The target was an acid phosphatase from land plants (Embryophyta), with this sequence: MNSTRLSTHSPYLRFCHCSLSLPLHSQFVALLHLRQYPSPRKLAPLRAPDRTHKSDSWCRPSISSSMASSTPPTQAEARPFSVLFVCLGNICRSPAAEGVFRDIVKKRGLDSKFEIDSAGTIGYHEGNLADPRMRAAAKKRGIEITSISRPIQPSDFRNFDLILAMDKQNREDILGAFERWKFRETLPDDAHKKVKLMCSYCKKHTDNEVPDPYYGGPQGFEKVLDLLEDACESLLDSILAESNS

The starting design was a 66-residue minibinder: MTPIEMEIRHLRRQLAWLLRHLRNTQRLLRNPGNEEDRAFFRQEIRLARADIRATRAALREAEAAQ

In silico complex, binder last:
């Protein structure tokens, strides 16, 4: 039984990889001054894909110098709609939401229209695969969870069209991070409007929150998936309705 | 609130969370369901214990600097 978490770094290492943001749960901020941090996460290629979304600082927009492209018939499509799912640790609820939504958009043939990711309000589990209990429950429904845990970062408020919190505490923590980063990172003034509760999209359930399944038994993971399948179907319908109007 | 007072507050919150996480994960380890889950809970417990030790050390330093 190999733990997929054996390569888990110490909290000090995770602090060095995370931005110096001060989320509401500032639980790991104090470890930054211990000065026992590794190099940045240049070793993890999958953490580098964000270069395609770093347009603000990248400014490749050699737009001004680009030659006009003639008739790109299939490239006339709008850029992908980007969705970020967020919970506390990014090992249960938000990885499941990412997996469920990705599965739904793929089944409708829309995967090229979306960019989908997940993150945590803290970096405690950064670099780890999702909880094996969550992965197993999703797999029984044919849903593969492939996420690698990471904390939310300032660029998420620029790069994502929608940021979905699993519960009210997650929402408060995301908004707190936005307020702390707003001026230092030059975030859009209204980026907080992107932050919504996942269950505000539920149609078959009256639940307002996706409960944290970590400390409970197996039925908690099933309830998470039930809520997320409901919410993600409605979410996709809502996004498509807005883009077609 | 001074910077050191904010740091102490944050470390105390972190310690409280870690202690709760440890206790609850130990409870889960009593009935793990299968071997993969058992290994996962054991690793979480090892991680939490290391982080508690580090957090307590940082808290002692911060309180001494107050």
């Amino acid at each position: 039984m190999n733990s997929t978490r054996l390569s888990t770094h110490s909290p000090y290492l995770r602090f060095c990889h995370c931005s110096l943001s001060l989320p509401l749960h500032s639980q790991f901020v104090a470890l930054l001054h211990l000065r026992q941090y590794p190099s940045p996460r240049k070793l993890a290629p999958l953490r580098a894909p964000d270069r395609t979304h770093k347009s603000d600082s990248w400014c490749r927009p050699s737009i001004s110098s680009s030659m006009a492209s003639s008739t790109p018939p299939t490239q006339a499509e709008a850029r992908p709609f980007s969705v970020l799912f967020v919970c506390l640790g990014n090992i249960c609820r938000s990885p499941a939401a990412e997996g469920v939504f990705r599965d739904i958009v793929k089944k409708r043939g829309l995967d090229s229209k979306f960019e989908i990711d997940s993150a945590g309000t803290i970096g405690y589990h950064e670099g780890n695969l999702a909880d094996p209990r969550m992965r197993a429950a999703a797999k029984k429904r044919g849903i593969e969870i492939t996420s690698i845990s990471r904390p939310i970062q300032p660029s998420d408020f620029r790069n994502f069209d929608l940021i979905l919190a699993m519960d009210k505490q997650n929402r408060e923590d995301i908004l707190g991070a936005f307020e702390r980063w707003k001026f230092r990172e030059t975030l859009p003034d209204d980026a907080h409007k992107k932050v919504k509760l996942m269950c505000s999209y539920c149609k078959k359930h009256t639940d307002n929150e996706v409960p944290d399944p970590y400390y409970g038994g197996p039925q908690g993971f099933e309830k998470v998936l039930d809520l997320l399948e409901d919410a993600c179907e409605s979410l996709l319908d809502s996004i498509l309705a807005e883009s077609n109007s | 609130m001074t910077p050191i007072e904010m740091e102490i507050r944050h470390l105390r919150r972190q310690l409280a969370w870690l202690l709760r996480h440890l206790r609850n994960t130990q409870r889960l380890l009593r009935n793990p369901g299968n071997e993969e889950d058992r290994a996962f809970f054991r690793q979480e417990i090892r991680l939490a214990r290391a982080d508690i030790r580090a957090t307590r050390a940082a808290l002692r330093e911060a309180e001494a600097a107050q």

All structures and effects on binding reported here were predicted by computation, and none was measured in a laboratory.

The first candidate carried D37L, in the binder's second helix, and was far inferior by the score to the starting design, which remained the baseline. Asp37 had rested against target Arg133, and the leucine touched both Arg133 and Pro132. The pose shifted, however: binder Glu36 lost its contact with target Pro132 and its salt bridge to Arg135, and binder Thr25 lost its hydrogen bond to target Tyr214. New contacts elsewhere did not compensate. An acidic side chain probably suited this arginine-bearing surface better than a hydrocarbon.

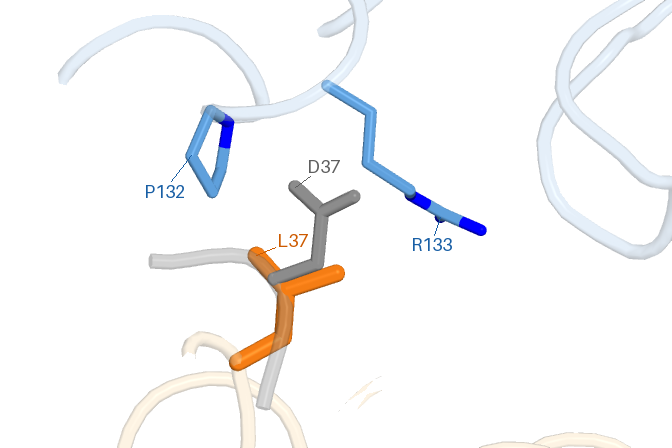
D37L is shown with the old side chain in gray, the new one in orange, and target Pro132 and Arg133 in blue. The close-ups each come from a single predicted structure, whose polar contacts are dashed; the text counts only contacts that most of the models share.

T25H, in the first helix, was predicted to weaken binding greatly. Thr25 had formed a hydrogen bond with target Tyr214, whereas the histidine candidate could not be placed reliably on the target. Histidine can also form hydrogen bonds, but its ring may have been too large for the space beside the tyrosine.

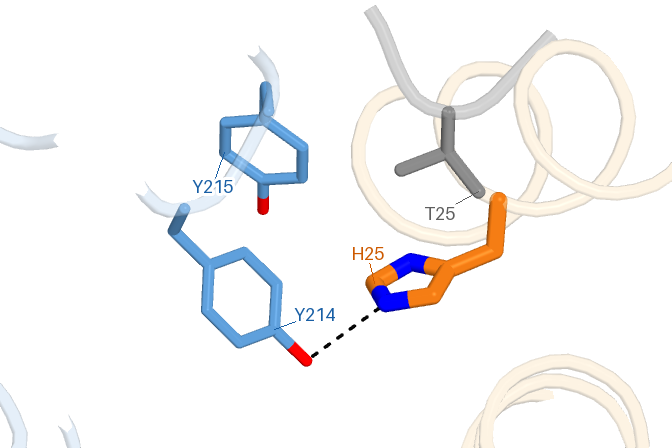
T25H is shown beside target Tyr214 and Tyr215.

A candidate combining L11K and E44F was much inferior by the score. Binder Leu11 had made no consistent target contact, while Glu44, in the second helix, had hydrogen-bonded to target His125. No dependable complex emerged for the double mutant. Phenylalanine's side chain could not have kept that bond, which offered a likely explanation, although the two mutations were not separated.

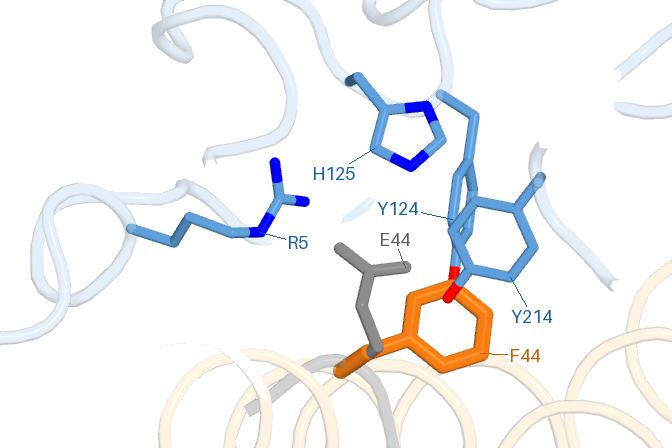
E44F is overlaid on the earlier pose, with target Arg5, Tyr124, His125 and Tyr214.

Together, E44D and E61A were predicted to strengthen binding, and both were carried forward in the new baseline. Where Glu44 had bonded to target His125, Asp44 hydrogen-bonded to target Tyr124 and Tyr214, and also engaged Tyr124 through packing and a backbone hydrogen bond. The pose shifted, and binder Asp51 gained a salt bridge to target Arg35. Aspartate keeps the charge on a side chain one carbon shorter, which may have let the helix settle against the tyrosines. Binder position 61 had no lasting contact before or after, but alanine favors helices, and neither mutation could be credited alone.

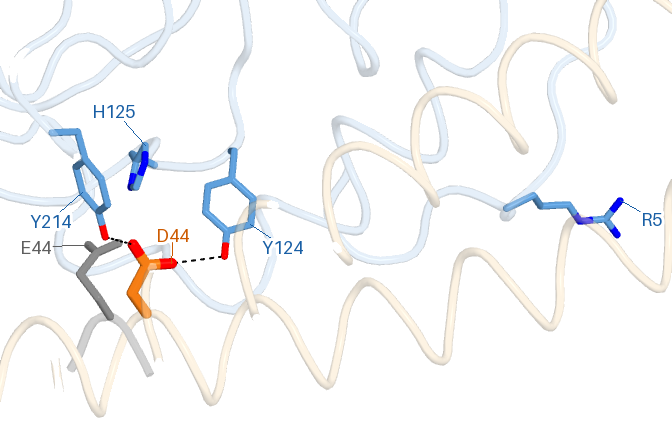
E44D is shown among target Arg5, Tyr124, His125 and Tyr214.

Against this baseline, F40E was far inferior by the score. Phe40, one turn from Asp44 on the second helix, had lain against target Asp131, Pro132 and Tyr214. With glutamate there, the binder's placement became uncertain. The mutation removed a broad ring suited to proline and tyrosine surfaces, and it may also have brought a negative charge too close to Asp131.

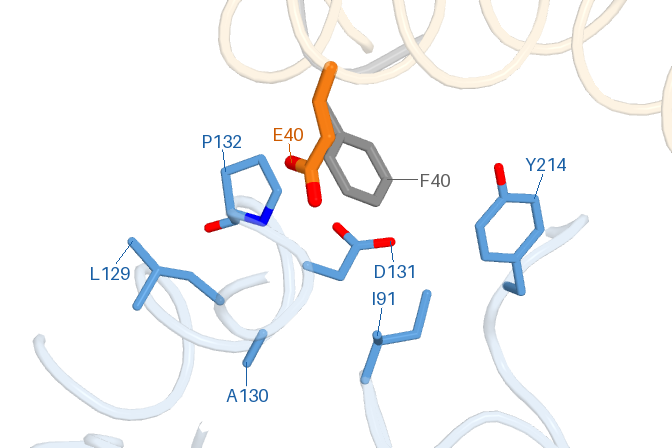
F40E is overlaid on the earlier pose, near target Ile91, Asp131, Pro132 and Tyr214.

The paired mutations R9V and L11M left predicted binding essentially unchanged and were not retained. Neither of these first-helix positions touched the target consistently, with the old side chains or the new. Although the pose shifted, the result fitted their lying outside the interface.

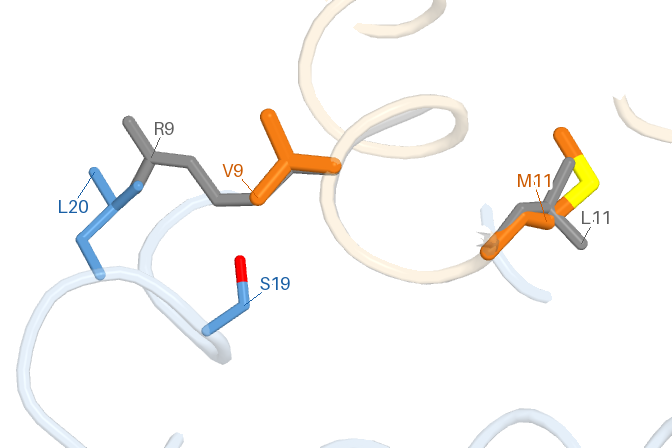
R9V and L11M are shown with target Ser19 and Leu20, the old binder overlaid on the new pose.

With F40S, binding was predicted to weaken sharply. The phenylalanine's contacts with target Asp131, Pro132 and Tyr214 gave way to a model with no well-defined binding arrangement. Because small, neutral serine fared poorly just as glutamate had, charge repulsion could not explain both results. Loss of the large hydrophobic ring was the more likely common cause.

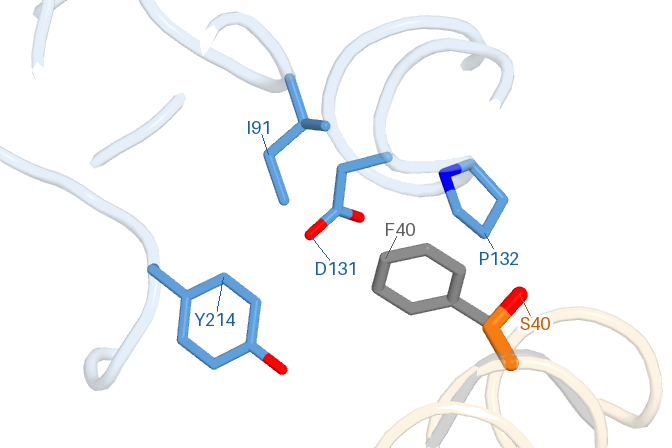
F40S is overlaid on the earlier pose, with target Ile91, Asp131, Pro132 and Tyr214.

The W17F candidate was superior by the score and became the baseline, retaining E44D and E61A. In the first helix, Trp17 had contacted target Ile122 and Tyr124, while Phe17 lay against Leu88 and Ile122, with the binder in a different pose. The smaller, wholly nonpolar ring plausibly fitted these two aliphatic side chains better. Since the whole binder moved, some of the benefit may have arisen elsewhere in the interface.

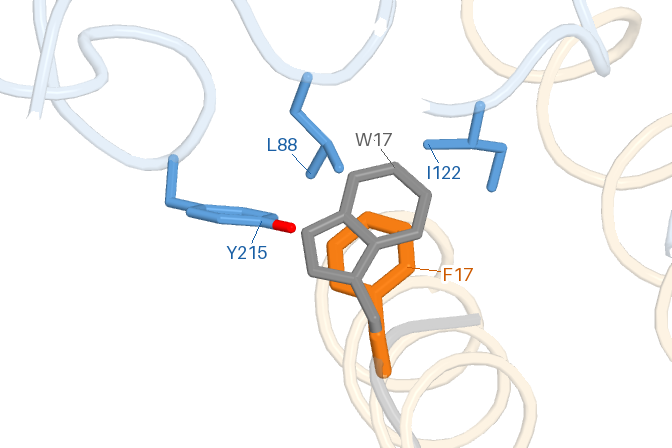
W17F is shown with target Leu88, Ile122 and Tyr215, the old binder overlaid on the new pose.

L47V, in the second helix, was predicted to weaken binding substantially. Leu47 had reached both Tyr124 and His125 of the target, but valine reached only Tyr124. As the pose shifted, binder His21 lost its hydrogen bond to target Tyr124, and binder Thr25 and Phe40 lost their packing against target Tyr214 and His125, respectively. A backbone hydrogen bond gained between binder Asp44 and target Tyr124 did not offset this. Leucine's extra length appeared to support the surrounding contacts.

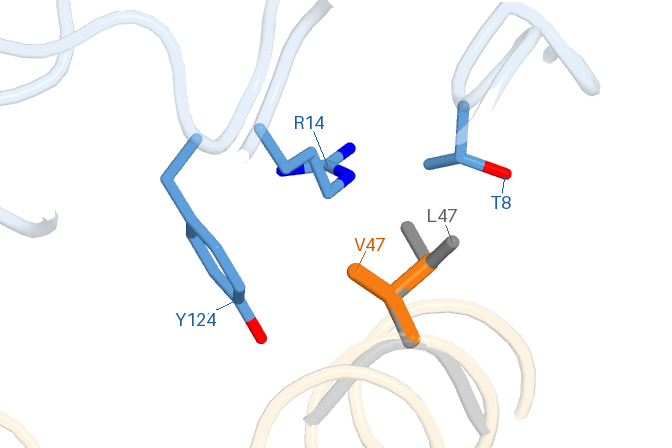
L47V is shown with target Thr8, Arg14 and Tyr124, the old binder overlaid on the new pose.

The mutation E7Y gave a candidate that was much inferior by the score. In the baseline, Glu7, near the start of the first helix, formed a salt bridge with target Arg180. Tyrosine found no stable partner, and the binder adopted another pose. The charge pair may have anchored this end of the helix in a way that a neutral ring could not.

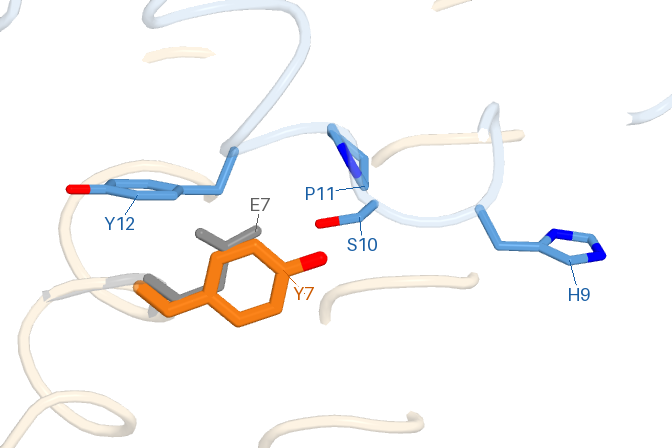
E7Y is shown with target His9, Ser10, Pro11 and Tyr12, the old binder overlaid on the new pose.

By the score, E36M was about level with the baseline, which was kept. Glu36, in the second helix, had touched target Pro132 and formed a salt bridge with Arg135. In a shifted pose, methionine preserved only the proline contact. This suggested that the salt bridge contributed little, or that nonpolar packing made up for its loss.

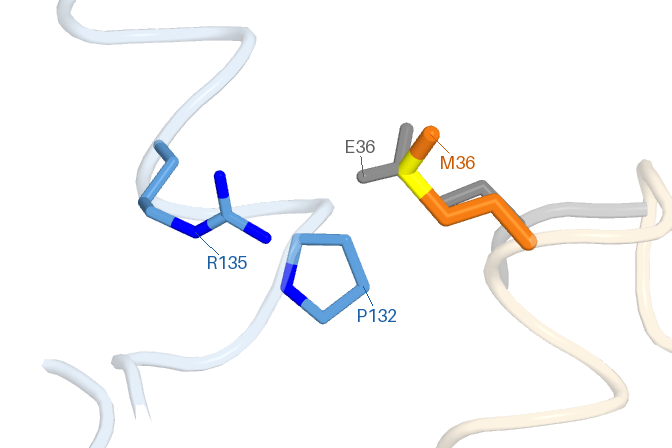
E36M is shown beside target Pro132 and Arg135.

Introducing T25L with A50L was predicted to weaken binding severely. Binder Thr25 had both hydrogen-bonded to and packed against target Tyr214, whereas Ala50, in the second helix, had no persistent target contact. The candidate yielded no trustworthy pose. As with T25H, a larger residue replaced the small hydroxyl-bearing one, so crowding near Tyr214 was plausible, though added bulk at position 50 could also have contributed.

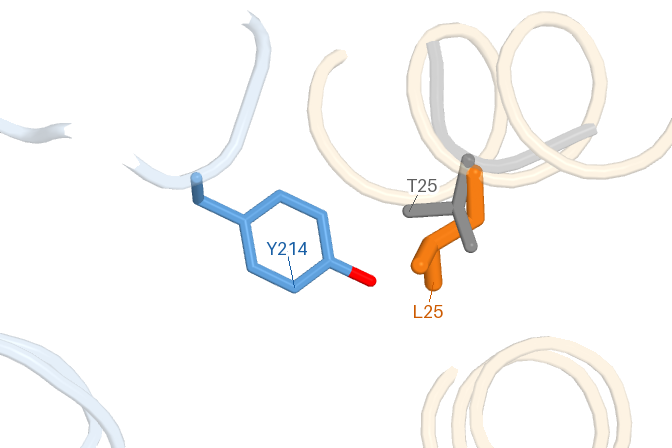
T25L is overlaid on the earlier pose, next to target Tyr214.

E7N proved far inferior by the score. The salt bridge from binder Glu7 to target Arg180 disappeared, asparagine made no regular contact in its place, and the pose changed. A small polar amide had thus shared the fate of a large aromatic residue, which pointed to glutamate's negative charge, perhaps with its reach, as the useful property.

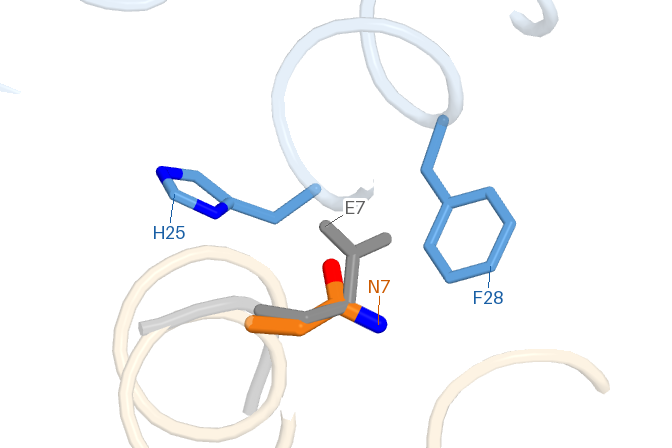
E7N is shown with target His25 and Phe28, the old binder overlaid on the new pose.

D51E made no appreciable difference to predicted binding and was not adopted. Asp51, in the second helix, had contacted target Leu24 and Tyr124, and glutamate kept only Tyr124. In the shifted pose, binder Leu18 gained a contact with that tyrosine, while other interactions lapsed, including the hydrogen bond from binder Thr25 to target Tyr214. The position apparently accepted either acid, and that hydrogen bond alone did not seem essential.

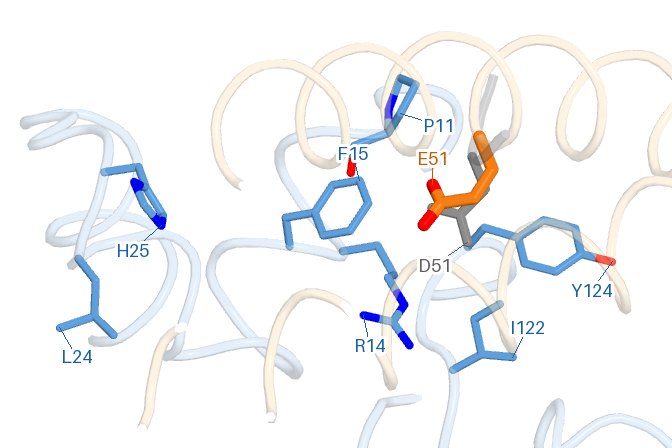
D51E is shown with target residues including Arg14, Leu24, Ile122 and Tyr124.

The candidate bearing E7R and F17R was inferior by the score, and by a wide margin. Binder Arg7 touched target His25 instead of pairing with Arg180, and binder Arg17 kept none of phenylalanine's contacts with target Leu88 and Ile122. The pose shifted, and the losses elsewhere included a salt bridge between binder Arg13 and target Asp173. Reversing the charge opposite an arginine and placing a charge on a hydrophobic patch were both probably unfavorable, but their shares could not be resolved.

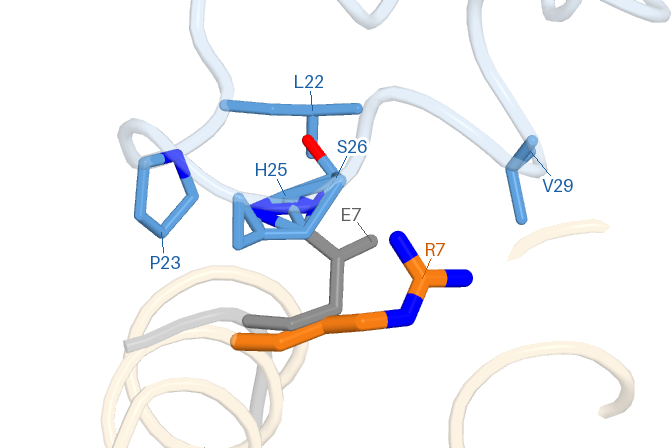
E7R is shown with target residues including Pro23, His25 and Val29, the old binder overlaid on the new pose.

H21W was predicted to weaken binding greatly. From the first helix, His21 had hydrogen-bonded to target Tyr124 and Tyr215 while nestling against Tyr214 and Tyr215. No reliable placement was found with tryptophan. Its bulkier ring has only one nitrogen, and probably could neither fit among the tyrosines nor bridge them as histidine had.

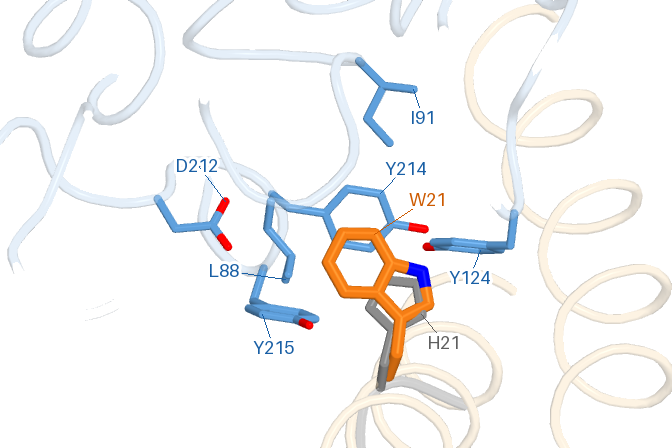
H21W is overlaid on the earlier pose, with target residues including Tyr124, Tyr214 and Tyr215.

Combining F41E and A58S, both in the second helix, produced a candidate far inferior by the score. Phe41 had lain against target Arg133 and Tyr214, while Ala58 had only grazed target Pro23. The mutant's position on the target was poorly defined. Although glutamate could in principle pair with Arg133, losing the aromatic surface seemed the likelier cause of the decline, with an effect of A58S not excluded.

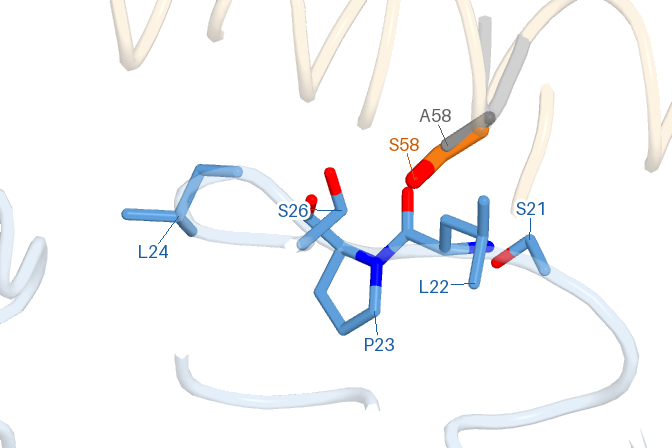
A58S is overlaid on the earlier pose, with target residues including Leu22, Pro23 and Leu24.

The best design overall carried W17F, E44D and E61A. It was far superior to the starting design by the score, and its interface was predicted with confidence.

Its sequence was: MTPIEMEIRHLRRQLAFLLRHLRNTQRLLRNPGNEEDRAFFRQDIRLARADIRATRAALRAAEAAQ

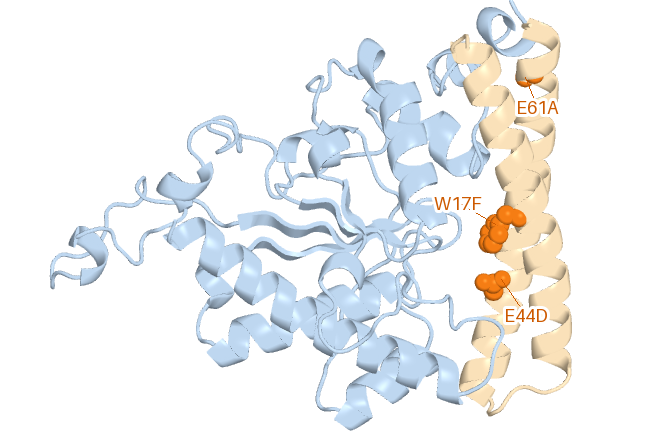
The final complex is shown with the target in pale blue, the binder in pale orange, and the side chains that differ from the start as orange spheres.

Taken together, the predictions favored a binder whose two helices fitted closely around target Tyr124, His125, Tyr214 and Tyr215. This center preferred compact polar side chains on the binder: histidine at position 21, threonine at 25 and aspartate at 44, the last supported only in combination with E61A. Around it, the models favored hydrophobic residues of matching size. Binder Phe17 covered target Leu88 and Ile122, binder Phe40 met the target patch around Ile91 and Pro132, and binder Leu47 spanned target Tyr124 and His125. Binder Phe41, against target Arg133 and Tyr214, probably mattered as well. Farther out, glutamate was preferred at binder position 7, opposite target Arg180.

The predictions argued against added bulk at binder positions 21 and 25, a shorter side chain at 47, polar or charged replacements for the interface phenylalanines, and removal of the acids at 7 and 37. Not every charge was needed, since position 36 accepted methionine, and positions 9, 11 and 51 also tolerated valine, methionine and glutamate, respectively, with little change in predicted binding.